Substitutions in a nanobody against a TonB C-terminal domain-containing protein

The most distinctive residue of this site was a lysine near the end of the target chain, which was hydrogen bonded by both CDR1 and CDR3 of the starting nanobody. The target was a TonB C-terminal domain-containing protein from Lentisphaerota, possibly just one domain of it. Nothing here was measured; every structure and outcome is a computed prediction.

Target sequence: MKKYIITFAFLLALSLQAETYKEFLARFIPNKEIALPRAKNPKIRLEKIENEKIENITVIFYKRDGSIEQEITATKATISDLGNGKAELLLFDALIVATDEKGQNRKTTANQMSFKYEYQPVIIH

Starting nanobody: QVQLVESVGGLVQPGDSLRLSCAASGPNFDDYSMAWFRQVPGKEREFVSHIFLSGGTNYADSVEGRFTISRDSAKRTVYLQMNTLAPEDTAAYYCAATNLGIVAPGKEEFYSSWGQGTLVTVSS

Computed backbone of the complex, before any changes:
Amino acid sequence: MKKYIITFAFLLALSLQAETYKEFLARFIPNKEIALPRAKNPKIRLEKIENEKIENITVIFYKRDGSIEQEITATKATISDLGNGKAELLLFDALIVATDEKGQNRKTTANQMSFKYEYQPVIIH
Amino acid sequence: QVQLVESVGGLVQPGDSLRLSCAASGPNFDDYSMAWFRQVPGKEREFVSHIFLSGGTNYADSVEGRFTISRDSAKRTVYLQMNTLAPEDTAAYYCAATNLGIVAPGKEEFYSSWGQGTLVTVSS
């Protein structure tokens, strides 16, 4: 019983290990669906990333039933390490397409949009 | 949430410069991105500038090239440097802040904290 408790706690600690910014950034692989850990949304696709500069990005939010709630696209974006285990994704001249409950698409634009993501969970004292 | 206090504005002449500051108090200042808005009496409040957590900036077309937003985290202060002031810049200026995970600058609903405003008058 004591061995299983120690083993279980060790496995749980491994599953909670925070990633570095470098490991987080390595998830941004061109022309593949990018899923962020501990999050169902968003899913991200991009055409190119070089020196934290991104070309042709799509950010998709899904409803519980798997249909698209919101799709955000931009030709240019940047990603930055904010410190404290957080990152900022900044999209330029974003096009936002959202589907309402009637199934109709609504298009809007935003000059810039930021998305904040915590790649290192809160440090517990 | 943070509390915001703008510096005293002023009365200036066309072509003058003025710097506004906004002091923030409260926890977690480093989680907040910051903005300036302005309002001419009888008109809707309009966006002036935003500074993102990464240091990126966004400006309204009417002020780009003349105004500069900046941030000093050690002093917990955001600044608006206003150069080449014109009578059209006369307004009450408001500091605003947000800690939301998704922000599109320029829409008031994204900002949860607001200063009380400070008047800038550019003589006509």

Numbering runs sequentially along each chain, with no antibody scheme. That lysine, Lys116, lay in a site made mostly of beta strands. The nanobody's CDR3 formed backbone hydrogen bonds with the strand carrying it, while CDR2 met target Leu82, Glu88, Leu90, Gln112 and Ser114. Each design was made from the best so far, the incumbent, and every substitution was in the nanobody.

The first design changed phenylalanine 52 to valine and leucine 53 to tryptophan, both in CDR2, and was predicted to be strongly affinity-reducing. Phe52 had rested against target Leu90, Gln112 and Ser114, and Leu53 against target Leu82. No reliable pose emerged, so the new contacts were unknown. Valine may have left a gap, or tryptophan may have fitted poorly.

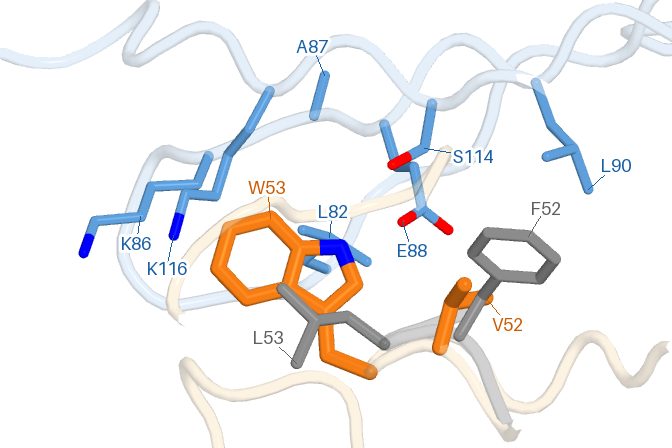
Phenylalanine 52 to valine and leucine 53 to tryptophan, laid onto the incumbent's pose near target Leu82 and Leu90, with old side chains gray, new ones orange and target residues blue. In every panel, a dashed line is a polar contact in that particular model; the text follows the consensus of the predictions, so the two can differ.

Valine 103 to arginine with alanine 104 to aspartate, in CDR3, gave a large predicted loss of affinity. Val103 had paired backbone to backbone with target Ser114, and Ala104 had only grazed target Ala110, Gln112 and Met113. The variant could not be placed with confidence. Charges beside a partly nonpolar surface could have been costly to shield from water.

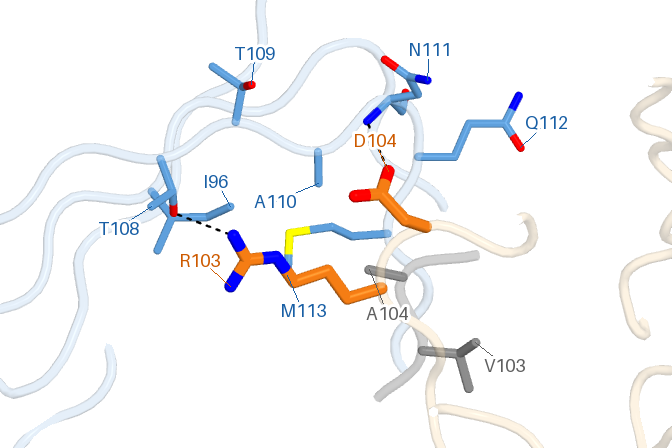
Valine 103 to arginine and alanine 104 to aspartate, with target Ala110, Gln112 and Met113.

The design with phenylalanine 52 to tyrosine and asparagine 58 to threonine, set against the incumbent, was a much weaker binder in the prediction. Both original CDR2 residues had touched target Gln112, and the new pose was uncertain. Tyrosine keeps the ring but adds a hydroxyl needing room and a partner, while threonine has less reach than asparagine. Either might have mattered.

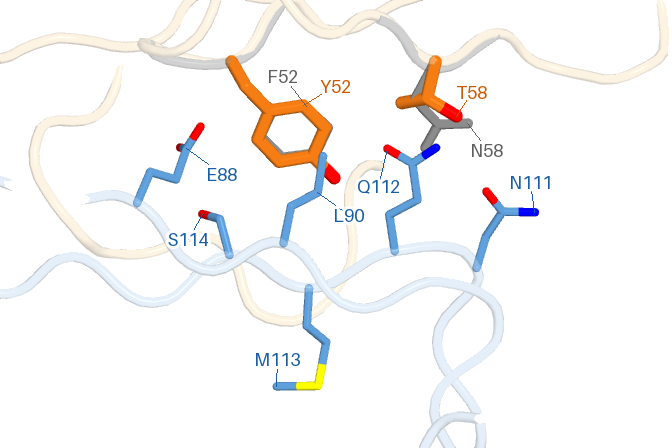
Phenylalanine 52 to tyrosine and asparagine 58 to threonine, laid onto the incumbent's pose near target Leu90 and Gln112.

With leucine 53 to asparagine and glycine 101 to valine, the nanobody was expected to bind far worse than the incumbent. No dependable complex was found. Asparagine is a poor replacement for leucine's hydrophobic contact with target Leu82. Gly101 in CDR3 had bonded to the backbone of target Lys116, and a branched side chain may have obstructed that close approach.

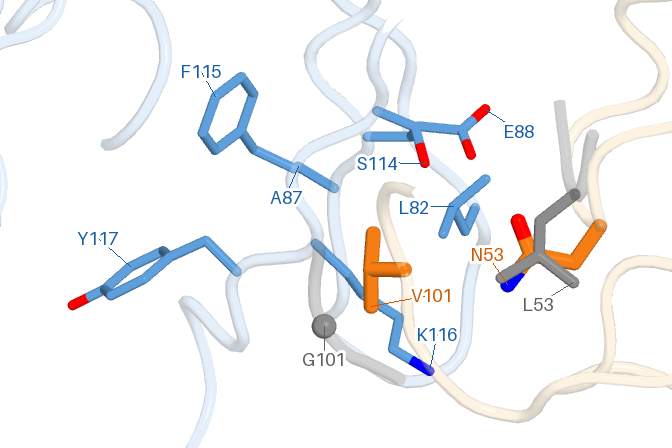
Leucine 53 to asparagine and glycine 101 to valine, overlaid on the incumbent's pose with target Leu82 and Lys116.

Introducing aspartate 31 to tyrosine and phenylalanine 52 to lysine sharply decreased the predicted affinity. Asp31 in CDR1 had made a salt bridge with target Lys86 and a backbone hydrogen bond to target Lys116. The binding mode became unclear, but tyrosine cannot form that salt bridge, and lysine would bring a charge toward the nonpolar target Leu90.

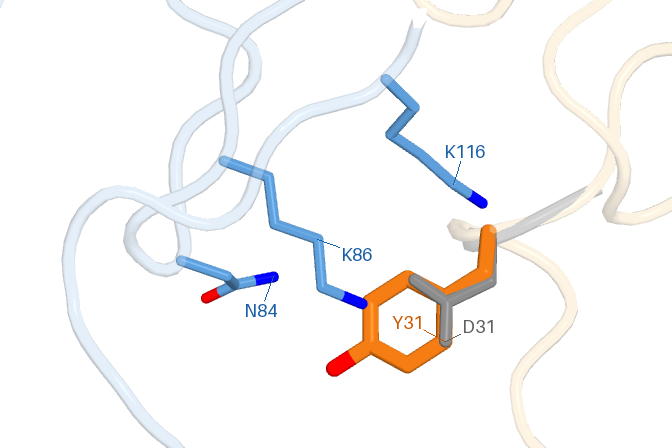
Aspartate 31 to tyrosine, laid onto the incumbent's pose beside target Lys86 and Lys116.

Aspartate 31 to tyrosine, now with asparagine 99 to serine, was classed by the prediction as strongly affinity-reducing. Asn99 in CDR3 had also made a backbone hydrogen bond to target Lys116, and no trustworthy pose showed whether it survived. Both designs carrying Tyr31 gave up the charge facing target Lys86, a plausible common cause, though neither tested it alone.

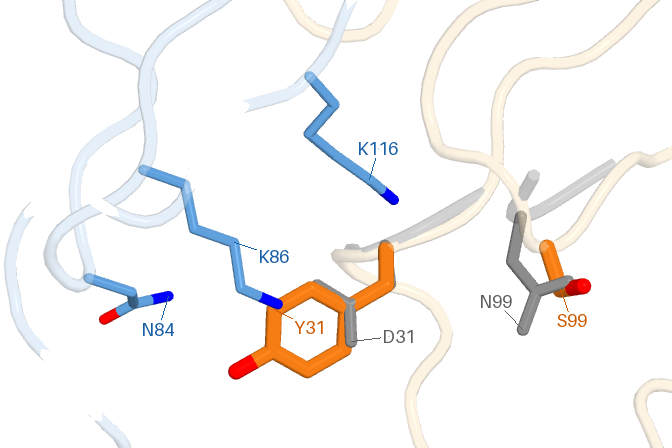
Aspartate 31 to tyrosine and asparagine 99 to serine, overlaid on the incumbent's pose near target Lys86 and Lys116.

Serine 54 to glycine with valine 103 to isoleucine led to a steep loss in computed affinity. Ser54 in CDR2 had bonded to target Glu88 through both backbone and side chain, and glycine lacks the hydroxyl. Isoleucine could in principle keep the backbone bond to target Ser114, but its extra bulk might have interfered. The pose was too doubtful to decide.

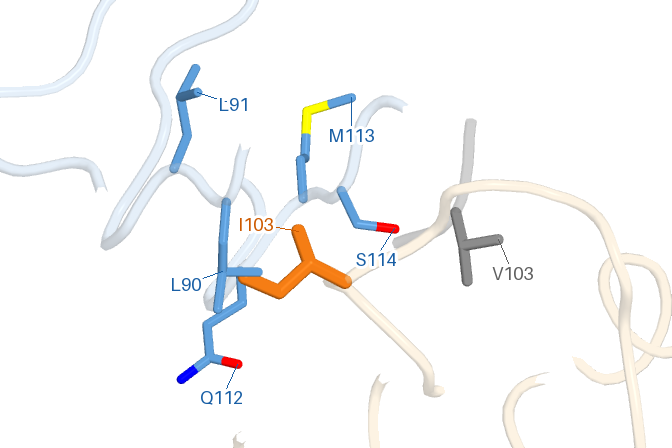
Valine 103 to isoleucine, laid onto the incumbent's pose near target Leu90 and Ser114.

The design carrying valine 103 to isoleucine and alanine 104 to asparagine was modelled as a far weaker binder than the incumbent, which was still the starting nanobody. It had no convincing pose. Ile103 had now featured in two large losses, hinting at limited room there, although asparagine's polar amide could also have suited target Ala110 and Met113 poorly.

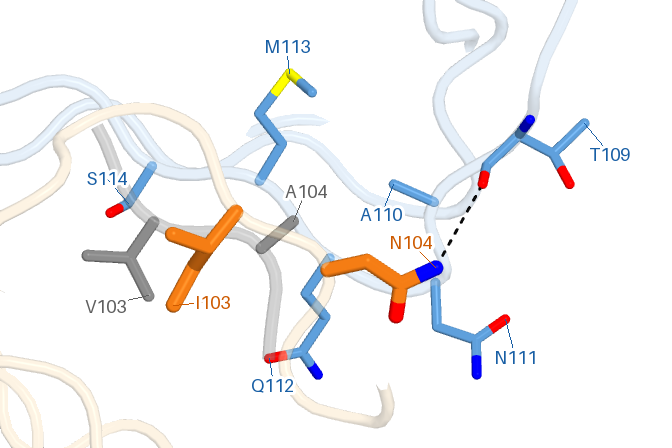
Valine 103 to isoleucine and alanine 104 to asparagine, with target Ala110, Met113 and Ser114.

With asparagine 58 to aspartate and leucine 100 to serine, the nanobody was predicted to bind far better than the incumbent. Asn58 had touched target Gln112, whereas Asp58 also reached target Asn111, in a loop. A carboxylate is a good acceptor for such amide side chains. In CDR3, Ser100 only brushed target Lys116, as Leu100 had, so contacts revealed little about its role. Neither substitution could be credited alone, and both were carried forward in the new incumbent.

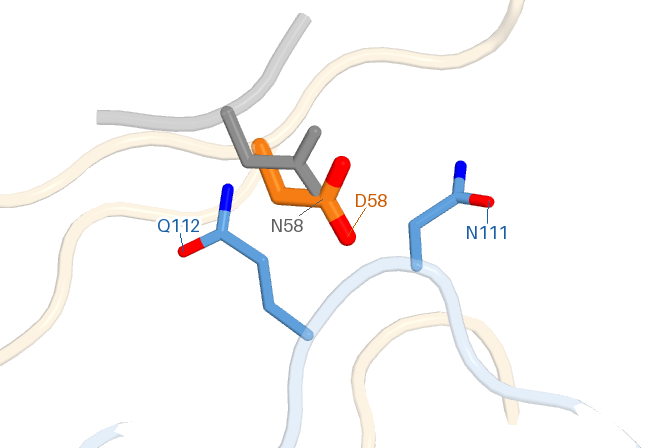
Asparagine 58 to aspartate, with target Asn111 and Gln112.

Introducing serine 33 to alanine and alanine 104 to isoleucine increased the predicted affinity. Position 33 in CDR1 made no steady target contact before or after. Where Ala104 had scarcely reached the target, Ile104 settled against its Ala110 and Met113. Added hydrophobic contact was the likeliest explanation, although an indirect effect of Ala33 remained possible. This design became the incumbent, with both substitutions kept.

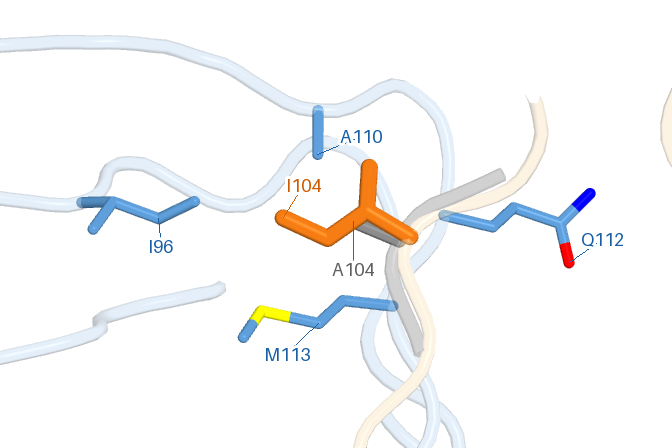
Alanine 104 to isoleucine, with target Ile96, Ala110 and Met113.

Valine 103 to methionine with isoleucine 104 to leucine came out as strongly affinity-reducing in the prediction. No reliable pose remained to show the bond to target Ser114 or the contacts with target Ala110 and Met113. Both new residues were hydrophobic, so shape may have mattered. Each also lacked the beta branching that favors an extended backbone, although branching had not been enough in the Ile103 designs.

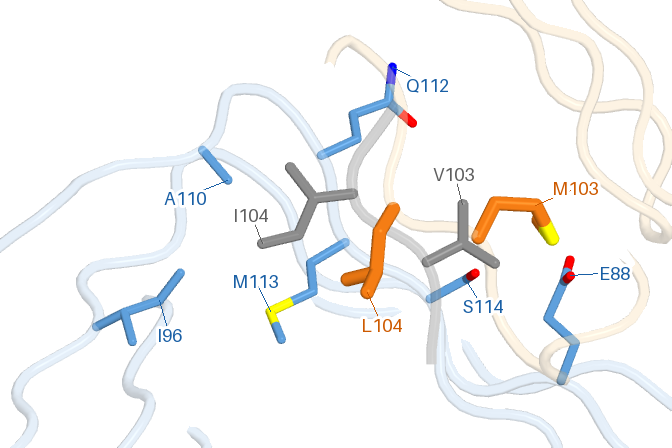
Valine 103 to methionine and isoleucine 104 to leucine, laid onto the incumbent's pose near target Ala110, Met113 and Ser114.

Leucine 53 to phenylalanine with isoleucine 104 to tyrosine produced a large predicted drop in affinity. The original aliphatic side chains had lain against target Leu82 and against target Ala110 and Met113, respectively. The new contacts could not be established, but rigid aromatic rings may have been too bulky for one or both spots.

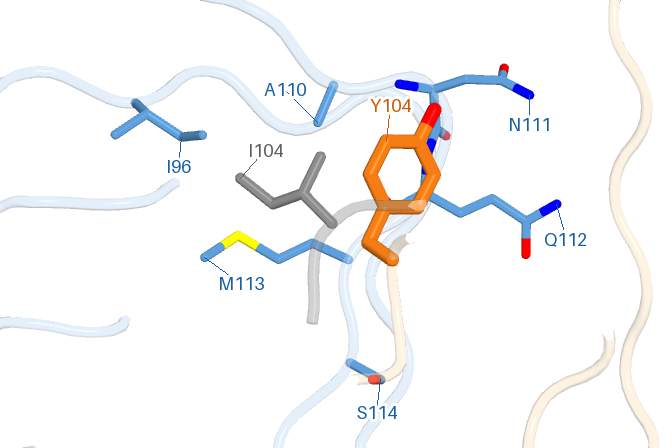
Isoleucine 104 to tyrosine, overlaid on the incumbent's pose with target Ile96, Ala110 and Met113.

The design with serine 54 to valine and serine 100 to alanine, compared with the incumbent, was a much weaker predicted binder. Its placement was unresolved. Valine has no hydroxyl to offer target Glu88, while Ser100 had hardly touched target Lys116. That pointed toward position 54, though an effect of Ala100 on the CDR3 loop could not be excluded.

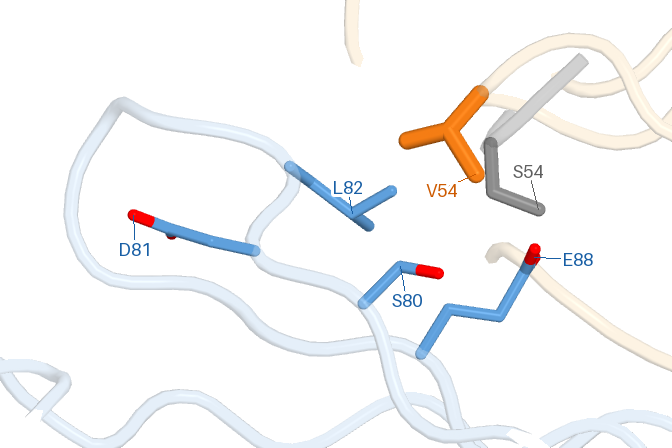
Serine 54 to valine, laid onto the incumbent's pose near target Ser80, Leu82 and Glu88.

With isoleucine 102 to proline and proline 105 to glycine, both in CDR3, the nanobody was expected to bind far worse than the incumbent. Ile102 had nestled against target Phe61 and Phe115, and Pro105 had lightly touched target Gln112. No credible complex emerged. Proline could have distorted the segment paired with the target strand and lost contact with the rings, while glycine could have loosened the loop.

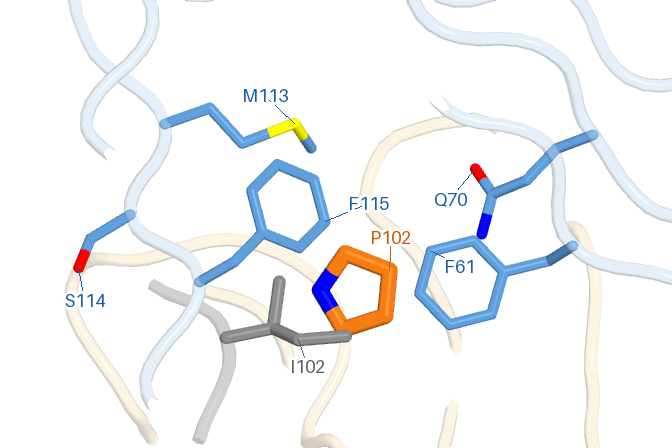
Isoleucine 102 to proline, with target Phe61 and Phe115.

Introducing phenylalanine 52 to tyrosine and serine 54 to aspartate greatly decreased the computed affinity and left the pose in doubt. Aspartate would replace a hydrogen bond donor with a negative charge facing target Glu88. Tyrosine again added a hydroxyl to the ring that had met target Leu90, so either substitution could have been responsible.

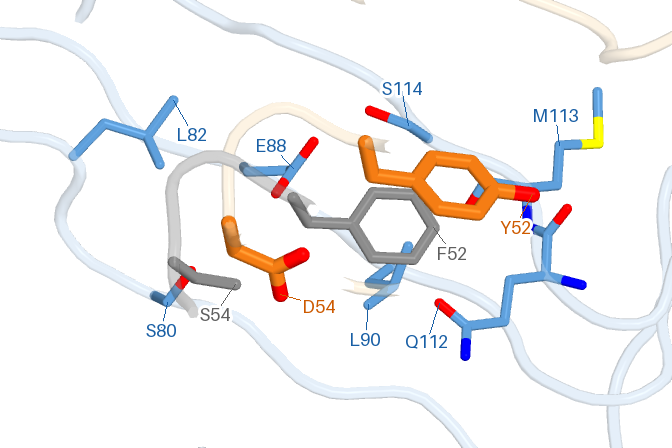
Phenylalanine 52 to tyrosine and serine 54 to aspartate, overlaid on the incumbent's pose near target Glu88, Leu90 and Ser114.

The best design overall carried serine 33 to alanine, asparagine 58 to aspartate, leucine 100 to serine and alanine 104 to isoleucine. It was predicted to bind far better than the start, with a confidently modelled interface. In that model Asp58 hydrogen bonded to target Asn111, and the nanobody's Thr57 made a backbone hydrogen bond to target Gln112.

Final nanobody: QVQLVESVGGLVQPGDSLRLSCAASGPNFDDYAMAWFRQVPGKEREFVSHIFLSGGTDYADSVEGRFTISRDSAKRTVYLQMNTLAPEDTAAYYCAATNSGIVIPGKEEFYSSWGQGTLVTVSS

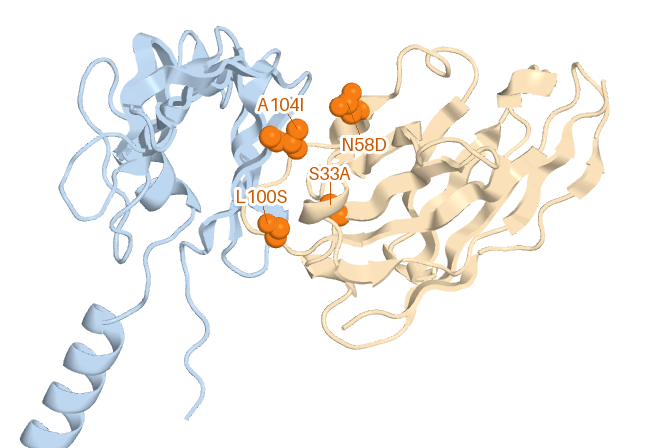
The final complex, with the target pale blue, the nanobody pale orange and side chains that differ from the start as orange spheres.

For this target, the predictions favored a CDR3 that paired with the target strand, with Gly101 bonded to Lys116 and Val103 to Ser114. Between and beside them they favored branched hydrophobic residues: Ile102 against target Phe61 and Phe115, and Ile104 against target Ala110 and Met113. In CDR2 they favored Phe52's plain ring against target Leu90 and an aliphatic Leu53 against target Leu82. The preferred polar partners were Asp31 for target Lys86, Asn99 for target Lys116, Ser54's hydroxyl for target Glu88, and Asp58 for target Asn111.

They disfavored designs that enlarged binder positions 101 or 103, put proline at 102, placed charged, polar or aromatic side chains at 104, or replaced Asp31, Phe52, Leu53 or Ser54. Because substitutions always came in pairs, each single-position preference remains an inference.